Client: I want to understand the surface this binder covers: a stretch of loops near the start of the target chain, where greasy residues sit among charged and polar ones. The target is a pentapeptide repeat-containing protein from unclassified Methanosarcina, and the binder is a 63-residue minibinder.
Target sequence: DLEKANLQEANLKETSLRKTDFEKANLQEADLQGADLEEANLQGAKLQGVNLQEANLQRTDLRKANLERANLGKANLEKAKLKGSNLRKANFEETSLEEAKLKEAILQGAKLINAKLIRAKLQKANLKGANLAGANLIKAKLEGANLQRANLNGANFNGADLQRVNFRKANLQGAKFKEANLEGAQHLLVDQLSSVKTLHNAKLDKDLFIKLKEKYPALFEASD
Starting design: MSPRLKEILRRLDFTPEEAQELLKYAASVSHEEFEAILRKFGIRDMGELVKIIIESNRRRAER

A model of the two together, with the target as the first chain:
Amino acid sequence: DLEKANLQEANLKETSLRKTDFEKANLQEADLQGADLEEANLQGAKLQGVNLQEANLQRTDLRKANLERANLGKANLEKAKLKGSNLRKANFEETSLEEAKLKEAILQGAKLINAKLIRAKLQKANLKGANLAGANLIKAKLEGANLQRANLNGANFNGADLQRVNFRKANLQGAKFKEANLEGAQHLLVDQLSSVKTLHNAKLDKDLFIKLKEKYPALFEASD
Amino acid sequence: MSPRLKEILRRLDFTPEEAQELLKYAASVSHEEFEAILRKFGIRDMGELVKIIIESNRRRAER
Repeated sequence: DLEKANLQEANLKETSLRKTDFEKANLQEADLQGADLEEANLQGAKLQGVNLQEANLQRTDLRKANLERANLGKANLEKAKLKGSNLRKANFEETSLEEAKLKEAILQGAKLINAKLIRAKLQKANLKGANLAGANLIKAKLEGANLQRANLNGANFNGADLQRVNFRKANLQGAKFKEANLEGAQHLLVDQLSSVKTLHNAKLDKDLFIKLKEKYPALFEASD
Repeated sequence: MSPRLKEILRRLDFTPEEAQELLKYAASVSHEEFEAILRKFGIRDMGELVKIIIESNRRRAER
């Protein structure tokens, strides 16, 4: 086995680490609060339990990294590469993930409360049981994602692509779907959608649209 | 700081175990205090130490 850099439990708070090559490094449980990791290479890194609160991770490469239970609260992950990463139970509360690339990321049980996911790419991401309460997903791409049992209370999906998303047992109370594309959404029930904030100009499968328009026409009325 | 840790810092070529000793010591003092120590050994700051650790690891992996 090739030896990997071992930075486990290191105190790296507020350290300048822009463009640093951490490929496959062991950073488990390290404290990187407030660190500047812009454009760093963290591909395949072991980051379980790491503290990245308020860190600058803009355009950082985290593909295939293991961030299980990492704390990324209030971090900036704008345009970060997270394809195939393990983000199980990670904390993204108030984190910016605008335009982040999260295709096939594992986000089971992640806390994304009030996260900014504007235009994020989440195709086929596993968000089962994730808490997206209040998250901003305007124009995000979630085609084929798994939102089974997710908490979507108050989340904003305006303009989002939600084609073929699995909504089984998701909580949609107060969620916004203005101009969202819900065609082919799986396990999406009339009663589940009754408590959303809006479906104005949303694209829905025909039979679901007819039932909702008849039973809850107010959901399709224009509002701001 | 122990004479062992001072010797490790002078070499600027760390084994993984030596890097962990340095990082453990770094965690036991204030950030400012540790960076002052690093400067005495010609290391600008914590970021530079991390890069030296990474480079040392690469050199050893190539052997």

Consultant: Both the structures and the verdicts here are computed, not measured, so real binding remains unknown. In the starting model, helix 2 and helix 4 of the binder do most of the work. L23 packs on target L7 and A10, M46 on target L12 and T15, V50 on target L17 and F22, I53 on target L7, and I54 on target F22. Around that greasy core, Q20 hydrogen-bonds to target N6, N57 to the backbone of target E3, and R58 forms a salt bridge with target D21. Each candidate is compared with the running best, which at first is this design.

Client: Take L23R with N57S. L23, on helix 2, packs on target L7 and A10; N57, on helix 4, bonds to the backbone of target E3 and packs on K4 and A5. Does the pair give the target a stronger partner than the running best?

Consultant: No, a weaker one is predicted, so the running best stays. Neither new side chain is placed reliably in the model. A likely reason is that R23 brings charge to a greasy contact, but the two substitutions can't be separated.

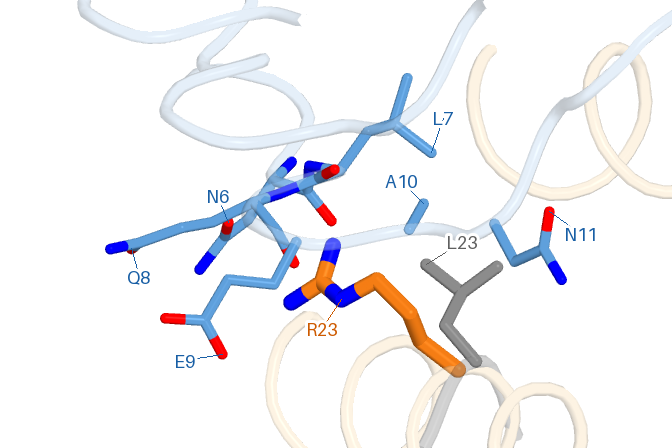
Close-up of L23R laid onto the earlier design's pose, with the old side chain gray, the new one orange and target residues N6, L7, Q8, E9, A10 and N11 blue. Throughout, dashed lines are the polar contacts of just the one model drawn; the text goes by what most predictions agree on, which may be fewer bonds.

Client: I'm planning to introduce A61V. A61 is near the end of helix 4 and only grazes target L2 and E3. What happens to binding?

Consultant: It is predicted to stay put, and the running best is kept. V61 now packs on target D1. A slightly larger greasy side chain probably gains little from a charged neighbor.

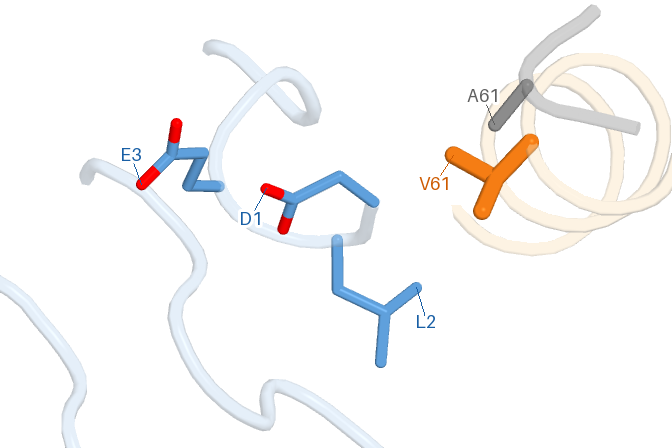
Close-up of A61V with target residues D1, L2 and E3.

Client: Give a verdict on L49F plus K51R, both on helix 4: tighter, looser or the same? L49 has no steady target contact, and K51 makes only a glancing one with target T20.

Consultant: Tighter, by prediction, and both substitutions carry forward. R51 hydrogen-bonds to target T20 and to the backbone of target S16, while F49 still has no steady contact. L23 loses its packing on target A10. The new hydrogen bonds are the likelier source of the gain, though F49's share is unknown.

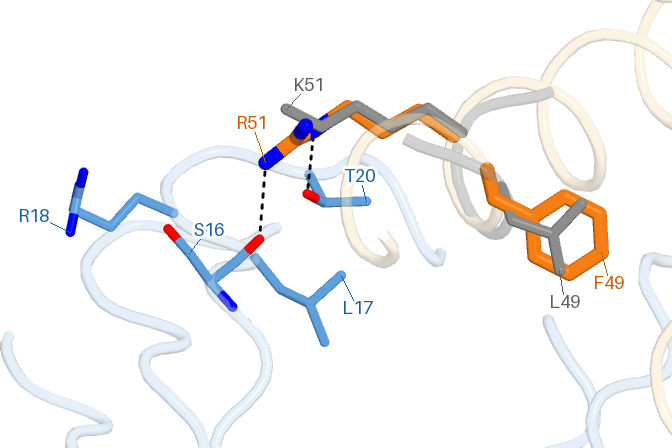
Close-up of K51R and L49F with target residues S16, L17, R18 and T20.

Client: What is the expected outcome of L23Y with R58K? L23 now packs on target L7 alone, and R58 holds its salt bridge with target D21.

Consultant: Much diminished binding, according to the predictions, so this candidate is dropped. The model gives no dependable position for either new side chain. Tyrosine is bulkier and more polar than leucine, which may suit the spot beside target L7 poorly. Lysine keeps the positive charge, so its part in the loss is unclear.

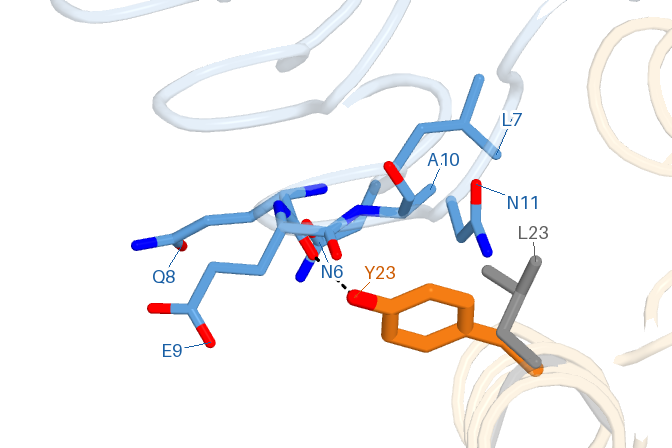
Close-up of L23Y with target residues N6, L7, Q8, E9, A10 and N11.

Client: Tighter or looser after A61I? In the running best, A61 has no steady contact with the target.

Consultant: Neither, really; predicted binding is about the same, and A61 stays. I61 does pack on target E3, but a greasy side chain against a charged one probably adds little, much as with valine here.

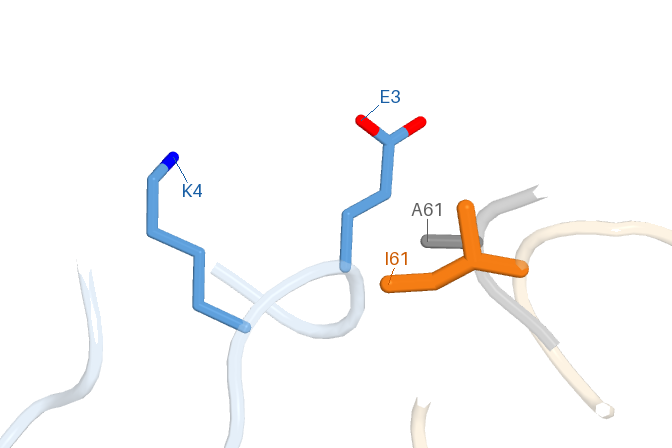
Close-up of A61I with target residues E3 and K4.

Client: What affinity change is expected for R51A? That removes the arginine that bonds to target T20 and the backbone of target S16.

Consultant: A large decrease is predicted, and R51 stays. A51 has no trustworthy placement in the model. Alanine's side chain cannot form hydrogen bonds, which probably explains the loss. As the only substitution here, it points directly at position 51.

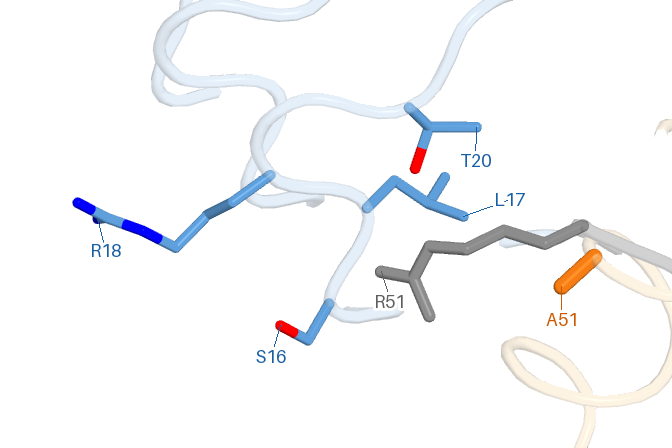
Close-up of R51A with target residues S16, L17, R18 and T20.

Client: Could you check whether Q20L with G47M makes a stronger partner than the running best? Q20, on helix 2, packs on target N6 and bonds to its backbone. G47, on helix 4, brushes target T15, S16 and L17.

Consultant: No, a far weaker one is predicted, and neither substitution is kept. Both new side chains lack a believable position. Leucine cannot replace glutamine's hydrogen bond, and methionine is much larger than glycine; either could contribute, and this candidate cannot say which matters more.

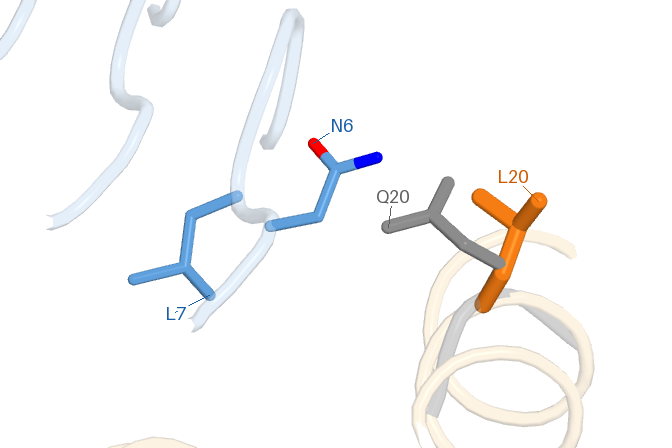
Close-up of Q20L laid onto the earlier design's pose, with target residues N6 and L7.

Client: I'm planning to introduce M46E on helix 4, where M46 packs on target L12 and T15. What happens to binding?

Consultant: It is predicted to fall sharply, so M46 stays. The model cannot settle E46 at the interface. The probable reason is that a negative charge replaces a greasy side chain beside target L12. Nothing else changes, so the loss belongs to this substitution.

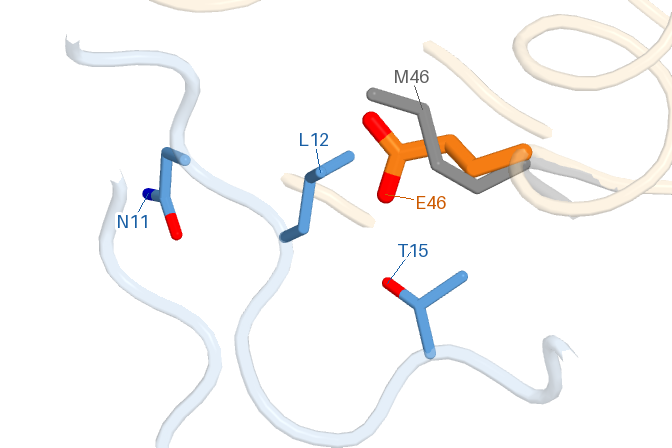
Close-up of M46E laid onto the earlier design's pose, with target residues N11, L12 and T15.

Client: Your verdict on R51H with N57I: tighter, looser or the same? R51 bonds to target T20 and the backbone of S16, and N57 to the backbone of target E3.

Consultant: Looser, by prediction, and the running best is unchanged. Neither replacement is confidently positioned. Isoleucine's side chain cannot hydrogen-bond as asparagine's does, and histidine is smaller than arginine; the loss may come from either or both.

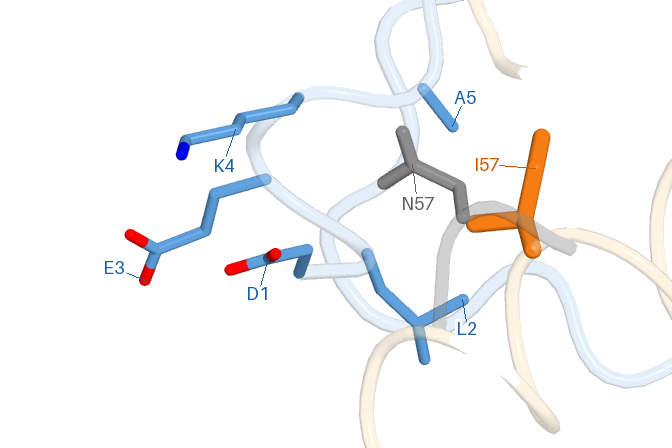
Close-up of N57I with target residues D1, L2, E3, K4 and A5.

Client: What is the expected outcome of A27N? A27 is on helix 2, with no steady target contact.

Consultant: Improved binding, by prediction, and N27 joins the running best. It hydrogen-bonds to the backbone of target E9 and N11, while R51 keeps its bond to target T20 but loses the one to the S16 backbone. A polar side chain that reaches exposed backbone probably more than repays that loss.

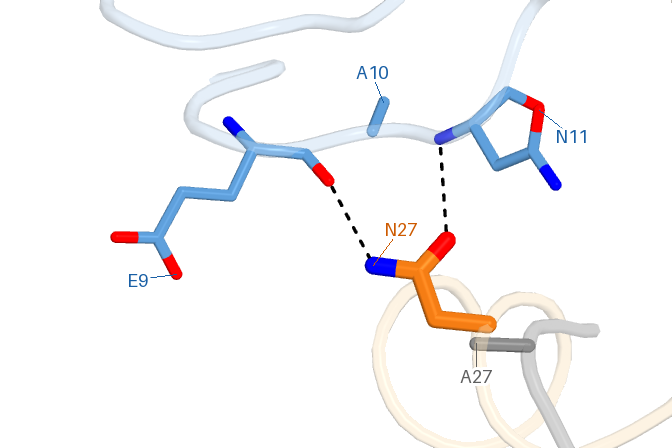
Close-up of A27N with target residues E9, A10 and N11.

Client: Tighter or looser after N27A with N57Q? N27 bonds to the backbone of target E9 and N11; N57 bonds to the backbone of target E3 and packs on K4 and A5.

Consultant: Looser, the predictions say, so both asparagines stay. A27 has no steady contact, and Q57 keeps the packing but not the hydrogen bond. Undoing A27N is enough to expect a loss, since that substitution helped by itself; what Q57 adds is unclear.

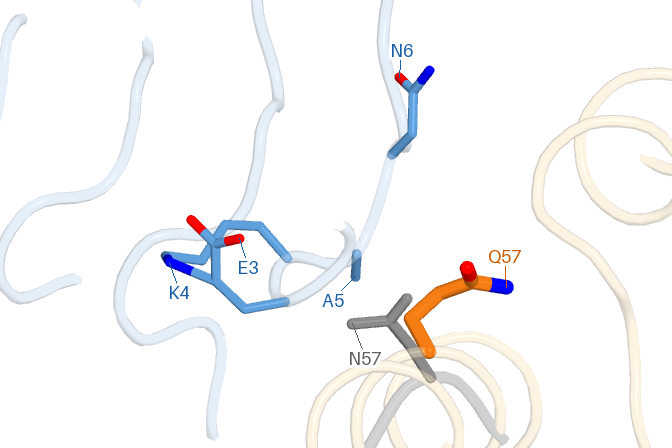
Close-up of N57Q with target residues E3, K4, A5 and N6.

Client: What affinity change is expected for V50Q with R51T? V50 packs on target L17 and F22, and R51 bonds to target T20.

Consultant: A large decrease is predicted, and neither is adopted. The model is unsure where both new side chains go. Polar glutamine probably suits the greasy pair L17 and F22 less well, while threonine is much shorter than arginine. Their shares can't be divided.

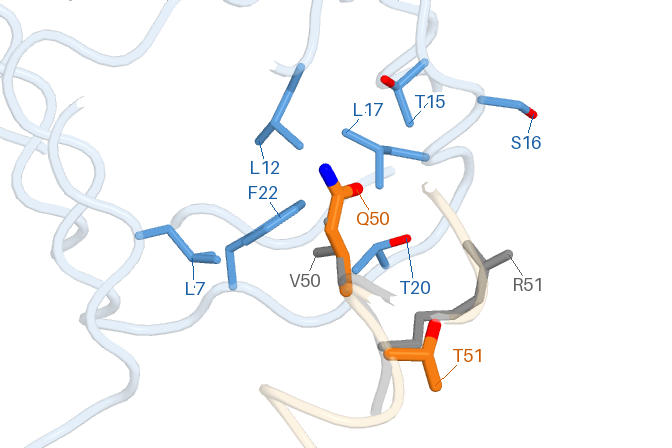
Close-up of V50Q and R51T laid onto the earlier design's pose, with target residues L7, L12, T15, S16, L17, T20 and F22.

Client: Would P16V with R51L be a stronger partner than the running best? P16, on helix 2, has no steady target contact; R51 bonds to target T20.

Consultant: No, a far weaker one is predicted, and the running best stands. V16 just grazes target N6, and L51 packs on target T20 without the hydrogen bond. Yet N57 gains a bond to the backbone of target K4, and A61 packs on target L2. Losing arginine's polar contact may matter, but the contacts don't explain so large a drop.

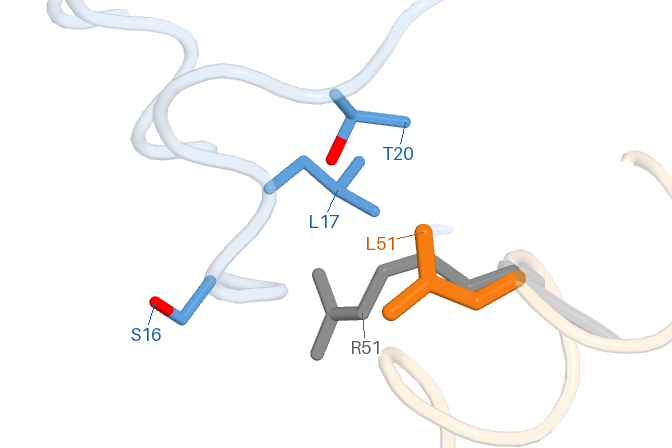
Close-up of R51L with target residues S16, L17 and T20.

Client: I'm planning to introduce P16L with R58Y. P16 still has no steady contact, and R58 forms the salt bridge with target D21. What happens to binding?

Consultant: It is predicted to decrease, so both originals stay. L16 packs on target A5 and N6, and Y58 on target K4. Tyrosine lacks the positive charge needed to pair with D21, a plausible reason for the loss, though L16 could also contribute.

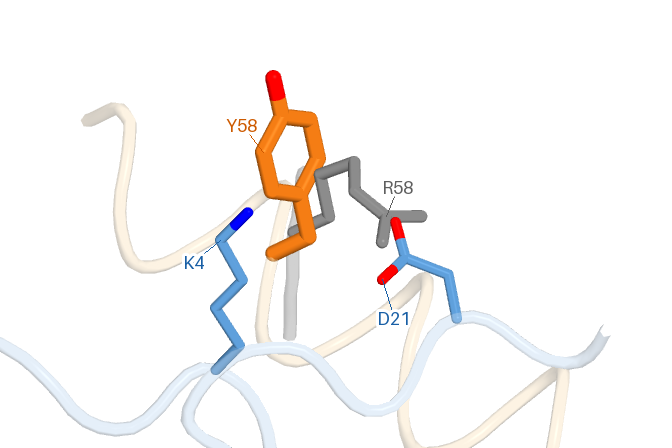
Close-up of R58Y with target residues K4 and D21.

Client: Give a verdict on L23I with N57A: tighter, looser or the same? L23 packs on target L7. N57 bonds to the backbone of target E3 and packs on K4 and A5.

Consultant: Much tighter, by prediction, and both carry forward. I23 packs on target L7 and A10; A57 keeps its packing but gives up the hydrogen bond. Elsewhere, Q20 gains a bond to the backbone of target Q8, and V50 packs on target L7. Isoleucine keeps position 23 greasy, which probably suits L7 and A10, but the pair's gain can't be divided.

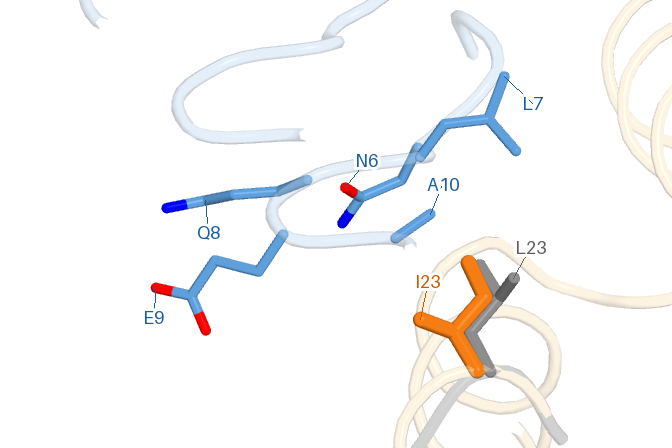
Close-up of L23I with target residues N6, L7, Q8, E9 and A10.

Client: What is the expected outcome of Q20E with R60E? Q20 bonds to target N6 and to the backbone of N6 and Q8. R60, on helix 4, packs on target E3.

Consultant: Diminished binding, by prediction, so neither is kept. E20 only skims target N6, while E60 still packs on target E3. Two negative charges side by side there would probably repel, but the lost bonds at position 20 may count as well.

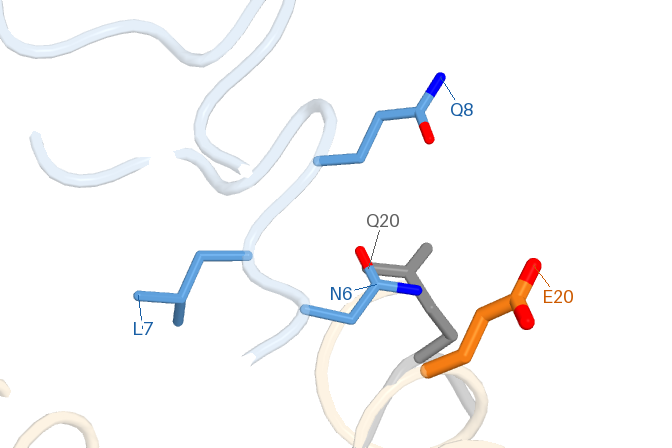
Close-up of Q20E with target residues N6, L7 and Q8.

Client: So which design finishes as the overall best?

Consultant: The one carrying L23I, A27N, L49F, K51R and N57A, predicted to bind far better than the start.
Final design: MSPRLKEILRRLDFTPEEAQELIKYANSVSHEEFEAILRKFGIRDMGEFVRIIIESARRRAER

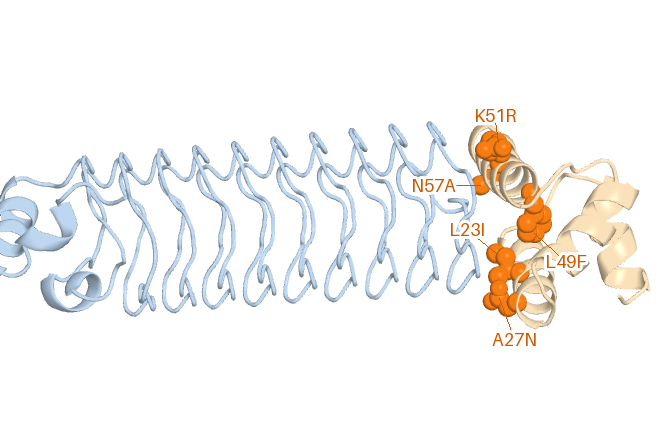
The whole final complex, with the target pale blue, the binder pale orange and the side chains that differ from the start shown as orange spheres.

Client: What does this target want from a binder?

Consultant: The predictions favor a greasy core with well-placed polar contacts around it. Positions 23, 46, 50, 53 and 54 face target L7, A10, L12, L17 and F22, and call for greasy side chains. Charge at 46 is clearly disfavored. Arginine or tyrosine at 23 and glutamine at 50 appear only in losing pairs, so those warnings are softer.

Position 51 favors arginine: alanine alone costs a lot, and histidine, threonine and leucine all sit in losing pairs. Position 27 favors asparagine, which reaches the target's backbone. Glutamine at 20 and arginine at 58, the partner of target D21, look worth keeping, though their replacements were never tried alone.

At 57, small alanine belongs to the best pair, while serine, glutamine and isoleucine belong to losing ones, so its own effect is open. Greasy additions at 61 change little. H31 touches target N11, L12 and K13 in the final model but is untested. Above all, an extra contact is no guarantee of a better prediction: keep charge out of the greasy core, and keep the polar side chains that have a partner.